Fitting a minibinder to a LON substrate-binding domain

A tyrosine sits on a strand of the target, the LON peptidase substrate-binding domain-containing protein from a Planctomycetota bacterium. Its ring belongs to a site made of strands, loops and a stretch of helix, and a script tried substitutions in a 63-residue helical minibinder placed there. Every structure and binding outcome here came from computation, and none was measured.

Target sequence: MAHEAEEAAGAAQGDAASCVAPLFPLSNVFLFPGTRMPLHIFEPRYRQMVSDLLDGPGRLVLGTLCEPNGKHAAPCPPGFEAPAKPPHPSVLAIGGLAEILQHERLPDGRFYILVTGLGRVRIREAPCDRLYRRVHVTPVCETPVCPSRECLLREKLTRAVLTRCKELDALPDGVSLSQLADLLLLRLQLPSSVMSPLFSELDVEKRVLGALAEHTRRPTDGGAI

Starting binder: MKEALPELMKIIEENPDGEGLFQLAMAGFDTPEKADKLLNSPKFKKIFPKKEVRDFIKENMRA

Predicted complex (target, then binder):
Amino acid sequence: MAHEAEEAAGAAQGDAASCVAPLFPLSNVFLFPGTRMPLHIFEPRYRQMVSDLLDGPGRLVLGTLCEPNGKHAAPCPPGFEAPAKPPHPSVLAIGGLAEILQHERLPDGRFYILVTGLGRVRIREAPCDRLYRRVHVTPVCETPVCPSRECLLREKLTRAVLTRCKELDALPDGVSLSQLADLLLLRLQLPSSVMSPLFSELDVEKRVLGALAEHTRRPTDGGAI
Amino acid sequence: MKEALPELMKIIEENPDGEGLFQLAMAGFDTPEKADKLLNSPKFKKIFPKKEVRDFIKENMRA
């Protein structure tokens, strides 16, 4: 029972729930859900990546570079030997799933693309016969904030975001606590060592509290627009 | 010649306030009125003076 059920569930879930996508690893970059990011694609391997993606829905993962074997780093698969001398720097186990919304191909083969963040995803290295990397992509489940705490945390987050964004009189209705926390994190301009665990935190209340703590400990004068 | 993305990227790389305003515009404003107020503000026009770039930003906002 357990052996056969685990094997069937793993195979079905692996094939149905996960896919393979190109990895675009960047230093100090975090693609939050719902945000958009222009990217300059100039390296030959990433020009190939974009060319390959334009034949389909244009989905890739933006990976954030991190320390090897760190707490939040993507794991090395069991029984998979790392290549002898791979220039494969470690990335966070949580990446931003991206979709290309717009592209411009330049005469010399470079691209400018605009991507949108579709959401956080869990990643692990996948085999690739191209010059760029690929990862297995698995959906993540965020733990929602307890309903009894939502109003208080929304009030605190809204105040923090408006303090950091002087151009705003109010935030739109219907913005989730996860989105508000992410907007605050974006505005705080945190060092990657501080941002990485917060970006990777799937418990929304913990991410909210972490973002608020960083907001409280930092000055507001130099960051406001 | 419709190179809004290269121009946007240049402004963002050269001007830290430009990145902040771009991220704010993308942050999920869900009404056209609030988007228009931001895009037409003097600060936004100072940093993104070309209408083609502001129109590109507007077309790619979630609202």

Each round altered the working design, meaning the best binder found up to that point.

The first round tried Asp17→Ser + Phe56→Tyr. Binder Asp17 had no steady partner, while Phe56 rested against target Gln102 and Leu114. The predicted verdict was that binding worsened. Ser17 reached target Ile225, and Tyr56 kept the old packing while adding a hydrogen bond to Gln102, but binder Pro6 lost touch with target Glu104. These contacts did not clearly explain the decline, and the pair was dropped.

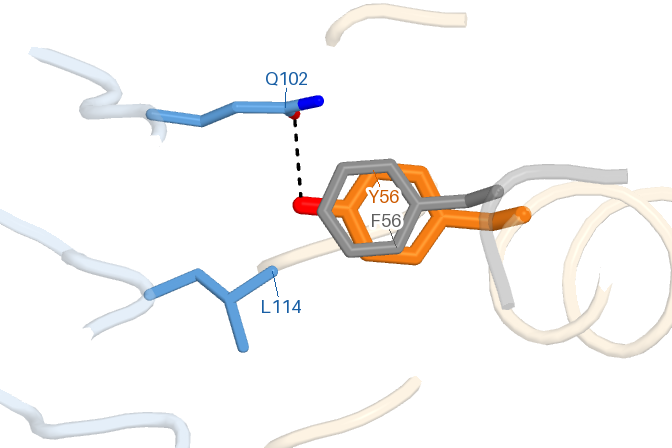
Phe56→Tyr beside target Gln102 and Leu114, with the old side chain in gray, the new one in orange and target residues in blue. The close-ups each come from a single predicted structure, whose polar contacts are dashed; the text goes by what most predictions agree on, which may be fewer bonds.

Round two tried Glu3→Pro + Leu5→Ala. Binder Glu3 lay near the like charge of target Glu104, and Leu5 nestled against target Tyr112, Ile113 and Leu114. Next to the working design, the variant was predicted to bind worse. It could not be placed reliably on the target. Alanine may have given up useful hydrophobic bulk, or proline may have disturbed the first helix.

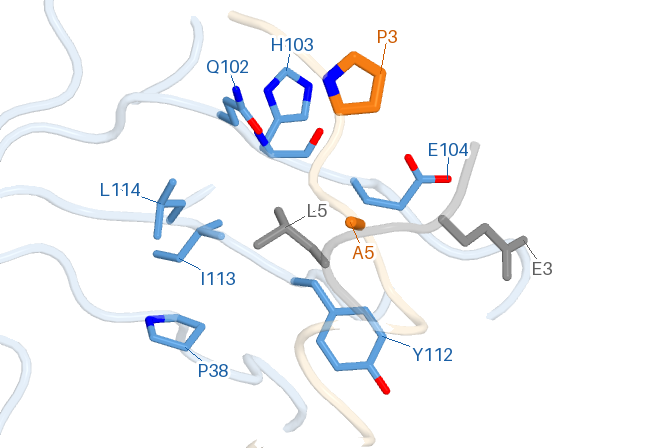
Glu3→Pro + Leu5→Ala near target Glu104, Tyr112, Ile113 and Leu114.

Round three made one substitution, Asn60→Leu, in the binder's fifth helix. Asn60 touched target Leu114 and hydrogen-bonded through its backbone to target Arg36. The computed outcome was a loss of binding. Leucine preserved both contacts, while elsewhere binder Glu13 gained a hydrogen bond to target His40 and binder Phe56 came away from Leu114. That lost packing may have outweighed the gain in this setting.

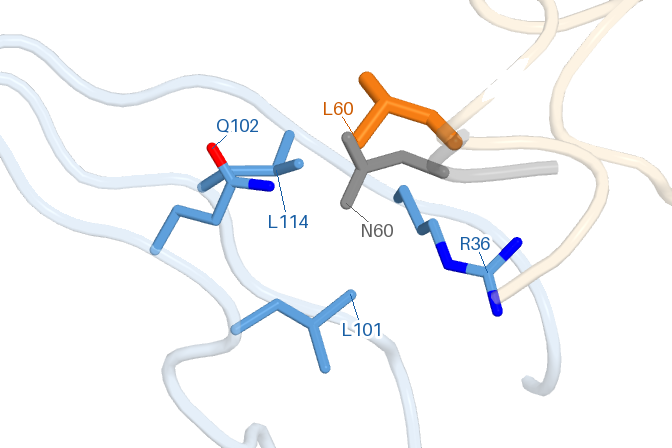
Asn60→Leu with target Arg36, Leu101, Gln102 and Leu114.

Round four tried Leu24→Glu + Phe56→Trp. Binder Leu24 lay against the target loop residues Cys165, Glu167 and Leu168, and Phe56 against target Gln102 and Leu114. With the pair in place, the target was predicted to be engaged far worse than by the working design. No dependable bound arrangement emerged. A negative charge beside Glu167 was a plausible cause, though the bulky tryptophan could also have contributed.

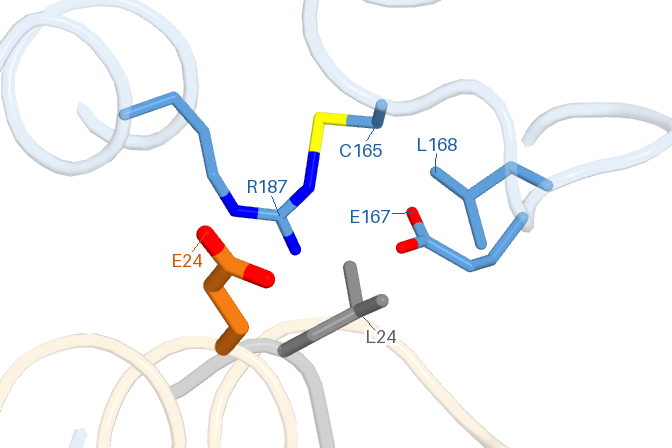
Leu24→Glu with target Cys165, Glu167, Leu168 and Arg187.

Round five tried Asp17→Trp + Arg62→Tyr. Binder Asp17 made no consistent contact, and Arg62 leaned on target Gly34. On the prediction, I'd call this pair a loser for binding. The binder's position became uncertain, leaving no contacts to show which aromatic ring was responsible.

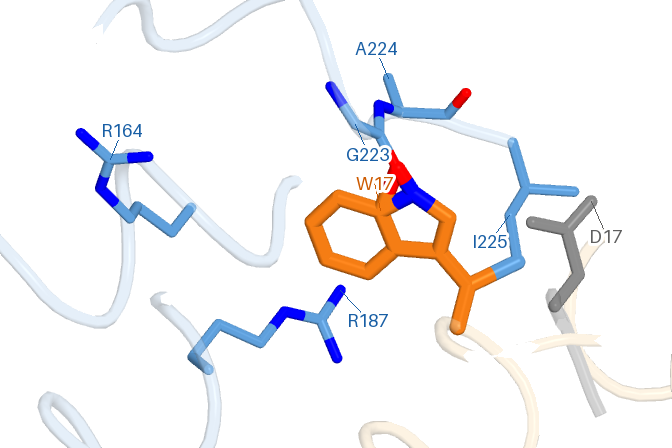
Asp17→Trp near target Arg187, Gly223, Ala224 and Ile225.

Round six tried Leu24→Lys + Phe56→Tyr, again replacing the leucine by target Cys165, Glu167 and Leu168 and the phenylalanine by target Gln102 and Leu114. Binding afterward was about unchanged, as far as the prediction went. The binder shifted, and Lys24 lay against target Arg187, making a backbone hydrogen bond to it despite their like charges. Tyr56 hydrogen-bonded to Gln102, and binder Glu13 to target His40. Meanwhile binder Leu21 and Lys43 let go of Glu167, and binder Phe29 left Leu168. Gains and losses seemed to cancel, and the starting sequence remained the working design.

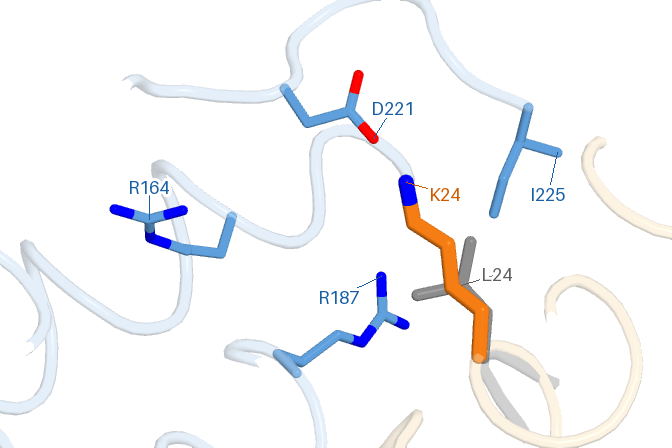
Leu24→Lys near target Arg164, Arg187, Asp221 and Ile225, with the old binder laid onto the new pose.

Round seven tried Leu5→Tyr + Phe29→Met. Binder Leu5 sat on target Tyr112, Ile113 and Leu114, while Phe29, in a binder loop, touched target Leu168 and Pro172. The computed verdict was that binding improved, and both substitutions were carried forward. Tyr5 lay against target Pro38, Tyr112 and Ile113 and hydrogen-bonded to the Ile113 backbone. Met29 only grazed Leu168, and binder Met1 settled onto target Gln102, His103 and Glu104. Tyrosine offers both a broad ring and a hydroxyl, which could suit an exposed strand, but its share of the gain could not be separated from the methionine's.

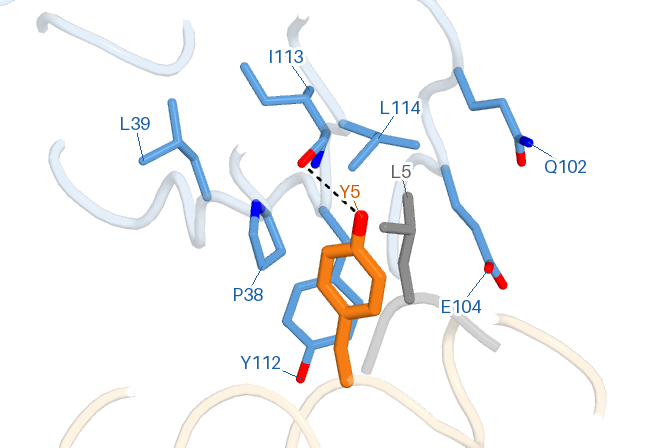
Leu5→Tyr among target Pro38, Tyr112, Ile113 and Leu114.

Round eight tried Lys2→Trp. Binder Lys2 touched target Leu106 and made a backbone hydrogen bond to target Glu104. Compared with the working design, this variant was expected to bind worse, and it was set aside. Trp2 spread over target Gln102, His103, Glu104 and Tyr112, while binder Met1 lost its hold on that patch. The ring may simply have displaced its neighbor onto nothing, taking over a largely polar surface that offered it little.

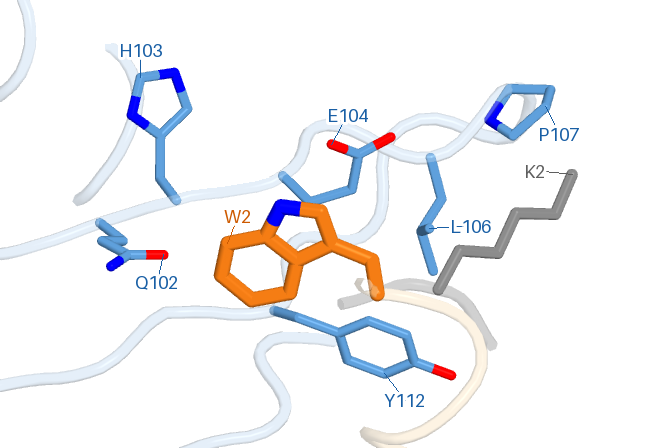
Lys2→Trp with target Gln102, His103, Glu104, Leu106 and Tyr112.

Round nine tried Asp17→Asn + Gln23→Asp. Binder Asp17 now touched target Ile225, while Gln23 rested on target Leu186 and hydrogen-bonded to the backbone of target Arg36. The outcome was a large loss of predicted binding. The complex could not be modelled with confidence. Aspartate is shorter than glutamine and its side chain cannot donate a hydrogen bond, which made position 23 a reasonable suspect, although neither change was tested alone.

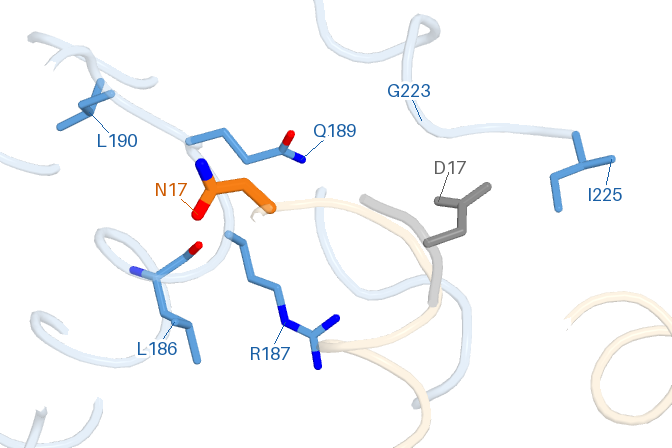
Asp17→Asn near target Arg187, Gln189 and Ile225, with the variant laid onto the earlier design's pose.

Round ten tried Pro6→Leu + Leu21→Phe. Binder Pro6 contacted target Tyr112, and Leu21 contacted target Glu167. With these in place, modelled engagement of the target was far worse than for the working design. No trustworthy placement was found. Both replacements were larger, so crowding was possible, but there were no contacts to confirm it.

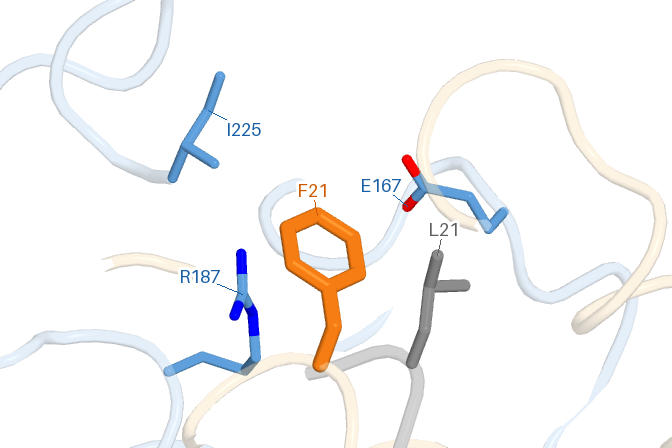
Leu21→Phe with target Glu167, Arg187 and Ile225.

Round eleven tried Lys2→Trp + Asn60→Leu. Binder Lys2 still met target Glu104 and Leu106. Asn60 touched target Leu114 and hydrogen-bonded to target Gln102 and, through its backbone, Arg36. I'd call this pair a winner for predicted binding by a wide margin, and it entered the working design. Trp2 now lay against target Pro38, Glu104, Tyr112, Ile113 and Leu114, a more hydrophobic seat than in round eight. Leu60 kept the Arg36 bond and touched both Pro38 and Leu114, and the backbones of binder Met26 and Met61 gained hydrogen bonds with Arg36.

Each substitution had lowered predicted binding alone, although Asn60→Leu had been tested on the starting sequence. Only that leucine separated this variant from round eight's, which suggested that it helped the tryptophan settle onto a shared nonpolar patch.

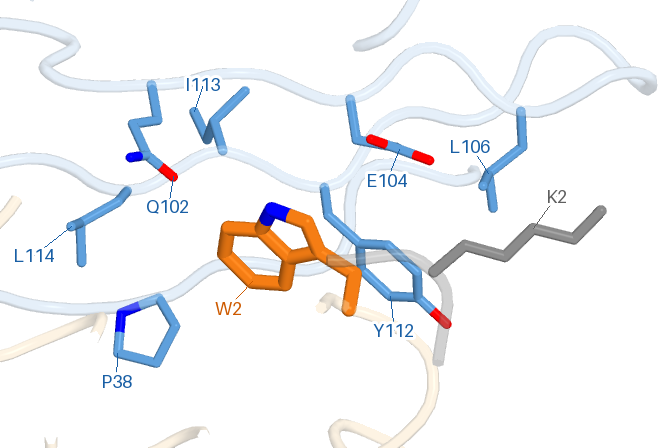
Lys2→Trp among target Pro38, Glu104, Tyr112, Ile113 and Leu114.

Round twelve tried Tyr5→Glu. Binder Tyr5 by then rested on target Pro38, His40 and Tyr112. Binding after the change was reduced, according to the prediction, so the tyrosine stayed. Glu5 touched and hydrogen-bonded to Tyr112 but no longer reached Pro38 or His40. As with the earlier alanine, the likely problem was too little surface to cover the patch.

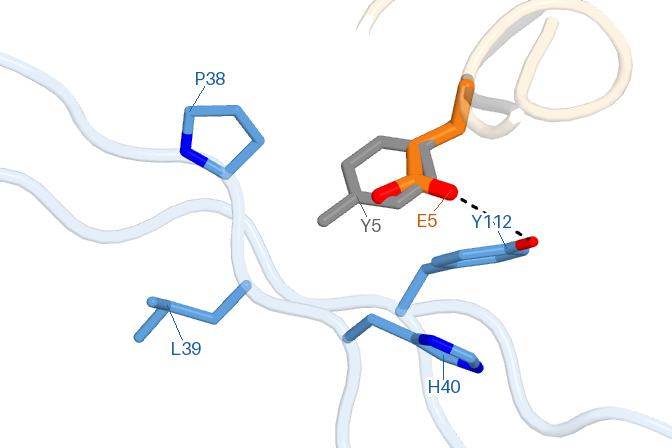
Tyr5→Glu with target Pro38, Leu39, His40 and Tyr112.

Round thirteen tried Ala27→Met + Lys34→Phe. Binder Ala27 lightly brushed target Gly34, Thr35, Leu183 and Leu186, and binder Lys34 hydrogen-bonded to the backbone of target Ala170. The modelled verdict was that binding held steady, and the pair was not kept. Met27 pressed more fully on Thr35, Leu183 and Leu186. Phe34 gave up the hydrogen bond and met target Leu168, which binder Leu24 released, so the new packing may only have repaid what was lost.

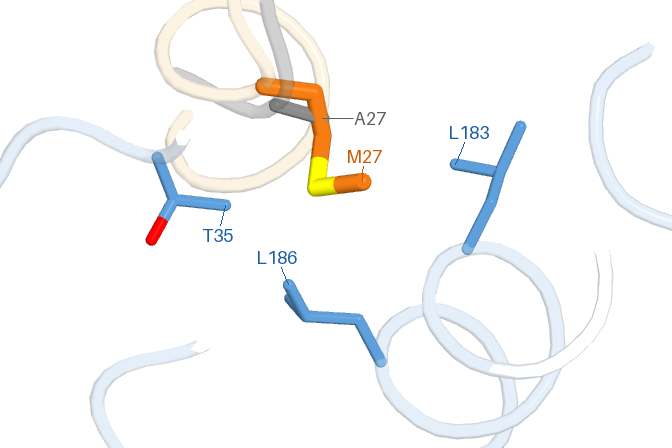
Ala27→Met with target Thr35, Leu183 and Leu186.

Round fourteen tried Asp30→Leu, at a binder loop position that only skimmed target Leu168. The computed outcome was a gain in binding, and the substitution was adopted. Leu30 touched Leu168 just as lightly, while binder Tyr5 gained a hydrogen bond to the backbone of target His40. Removing a charge near a hydrophobic residue may have helped, but the local contacts did not explain the gain.

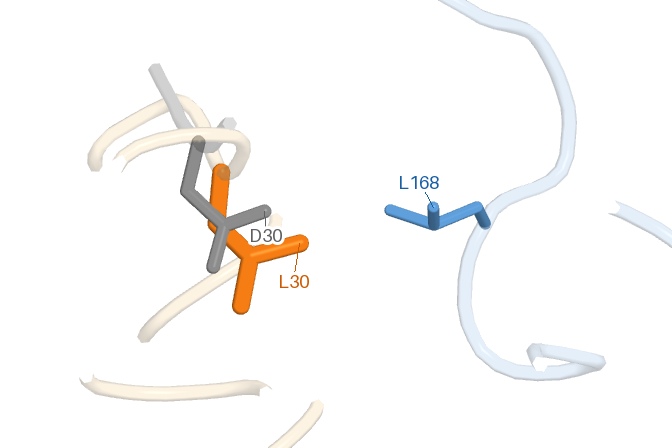
Asp30→Leu beside target Leu168.

Round fifteen tried Arg62→Lys, where the binder's arginine made only glancing contact with target Arg36. With lysine in place, the target was predicted to be engaged about as well as before, and arginine was retained. Lys62 was equally peripheral, which probably explained the tolerance. Binder Tyr5 lost its bond to the target His40 backbone, hinting that this bond alone counted for little.

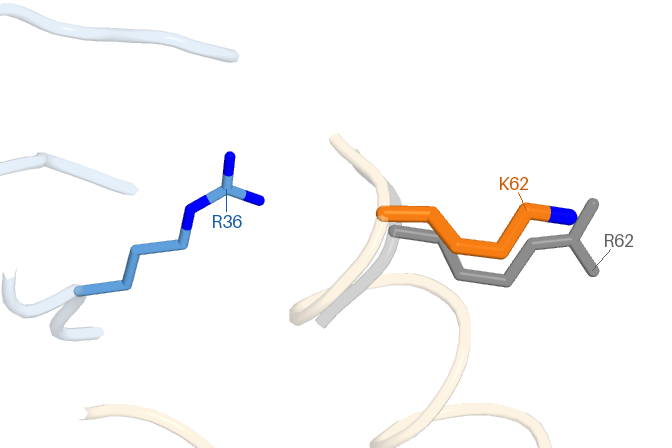
Arg62→Lys beside target Arg36.

The best design overall carried Lys2→Trp + Leu5→Tyr + Phe29→Met + Asp30→Leu + Asn60→Leu. It was predicted to bind far better than the start, with a confidently modelled interface.

Final binder: MWEAYPELMKIIEENPDGEGLFQLAMAGMLTPEKADKLLNSPKFKKIFPKKEVRDFIKELMRA

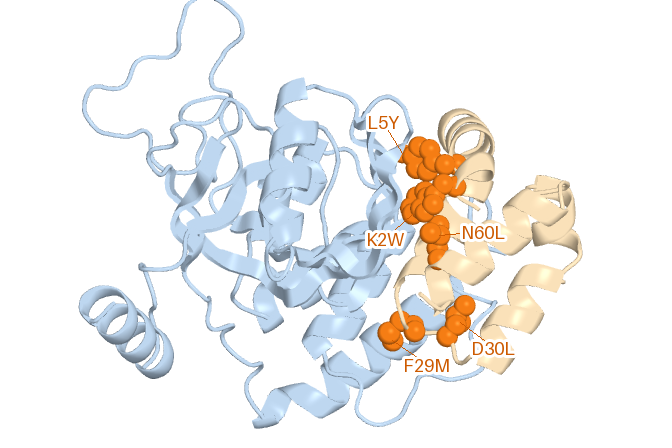
The whole final complex, with the target in pale blue, the binder in pale orange and the side chains that differ from the start as orange spheres.

The predictions favored a binder that covered the target's strands around Pro38, Tyr112 and Leu114 with large, mostly nonpolar side chains: tyrosine at binder position 5, and tryptophan at 2 together with leucine at 60. Nearby, the backbones of binder residues 26, 60, 61 and 63 held target Arg36. Across the target's loop and helix, the favored design set Leu21 against target Glu167, Leu24 against Leu168, Gln23 against Leu186, and Met29 against Pro172, Val175 and Leu183. Binder Lys34 formed a salt bridge with target Asp169, and leucine was preferred to aspartate at binder position 30.

The predictions argued against glutamate at binder position 5, and against installing Trp2 or Leu60 without the other. Less certainly, because these came only in pairs, they disfavored alanine at 5, acidic residues at 23 or 24, and extra bulk at 6 or 21. Above all, they favored hydrophobic side chains that fitted the patch together over any single added hydrogen bond.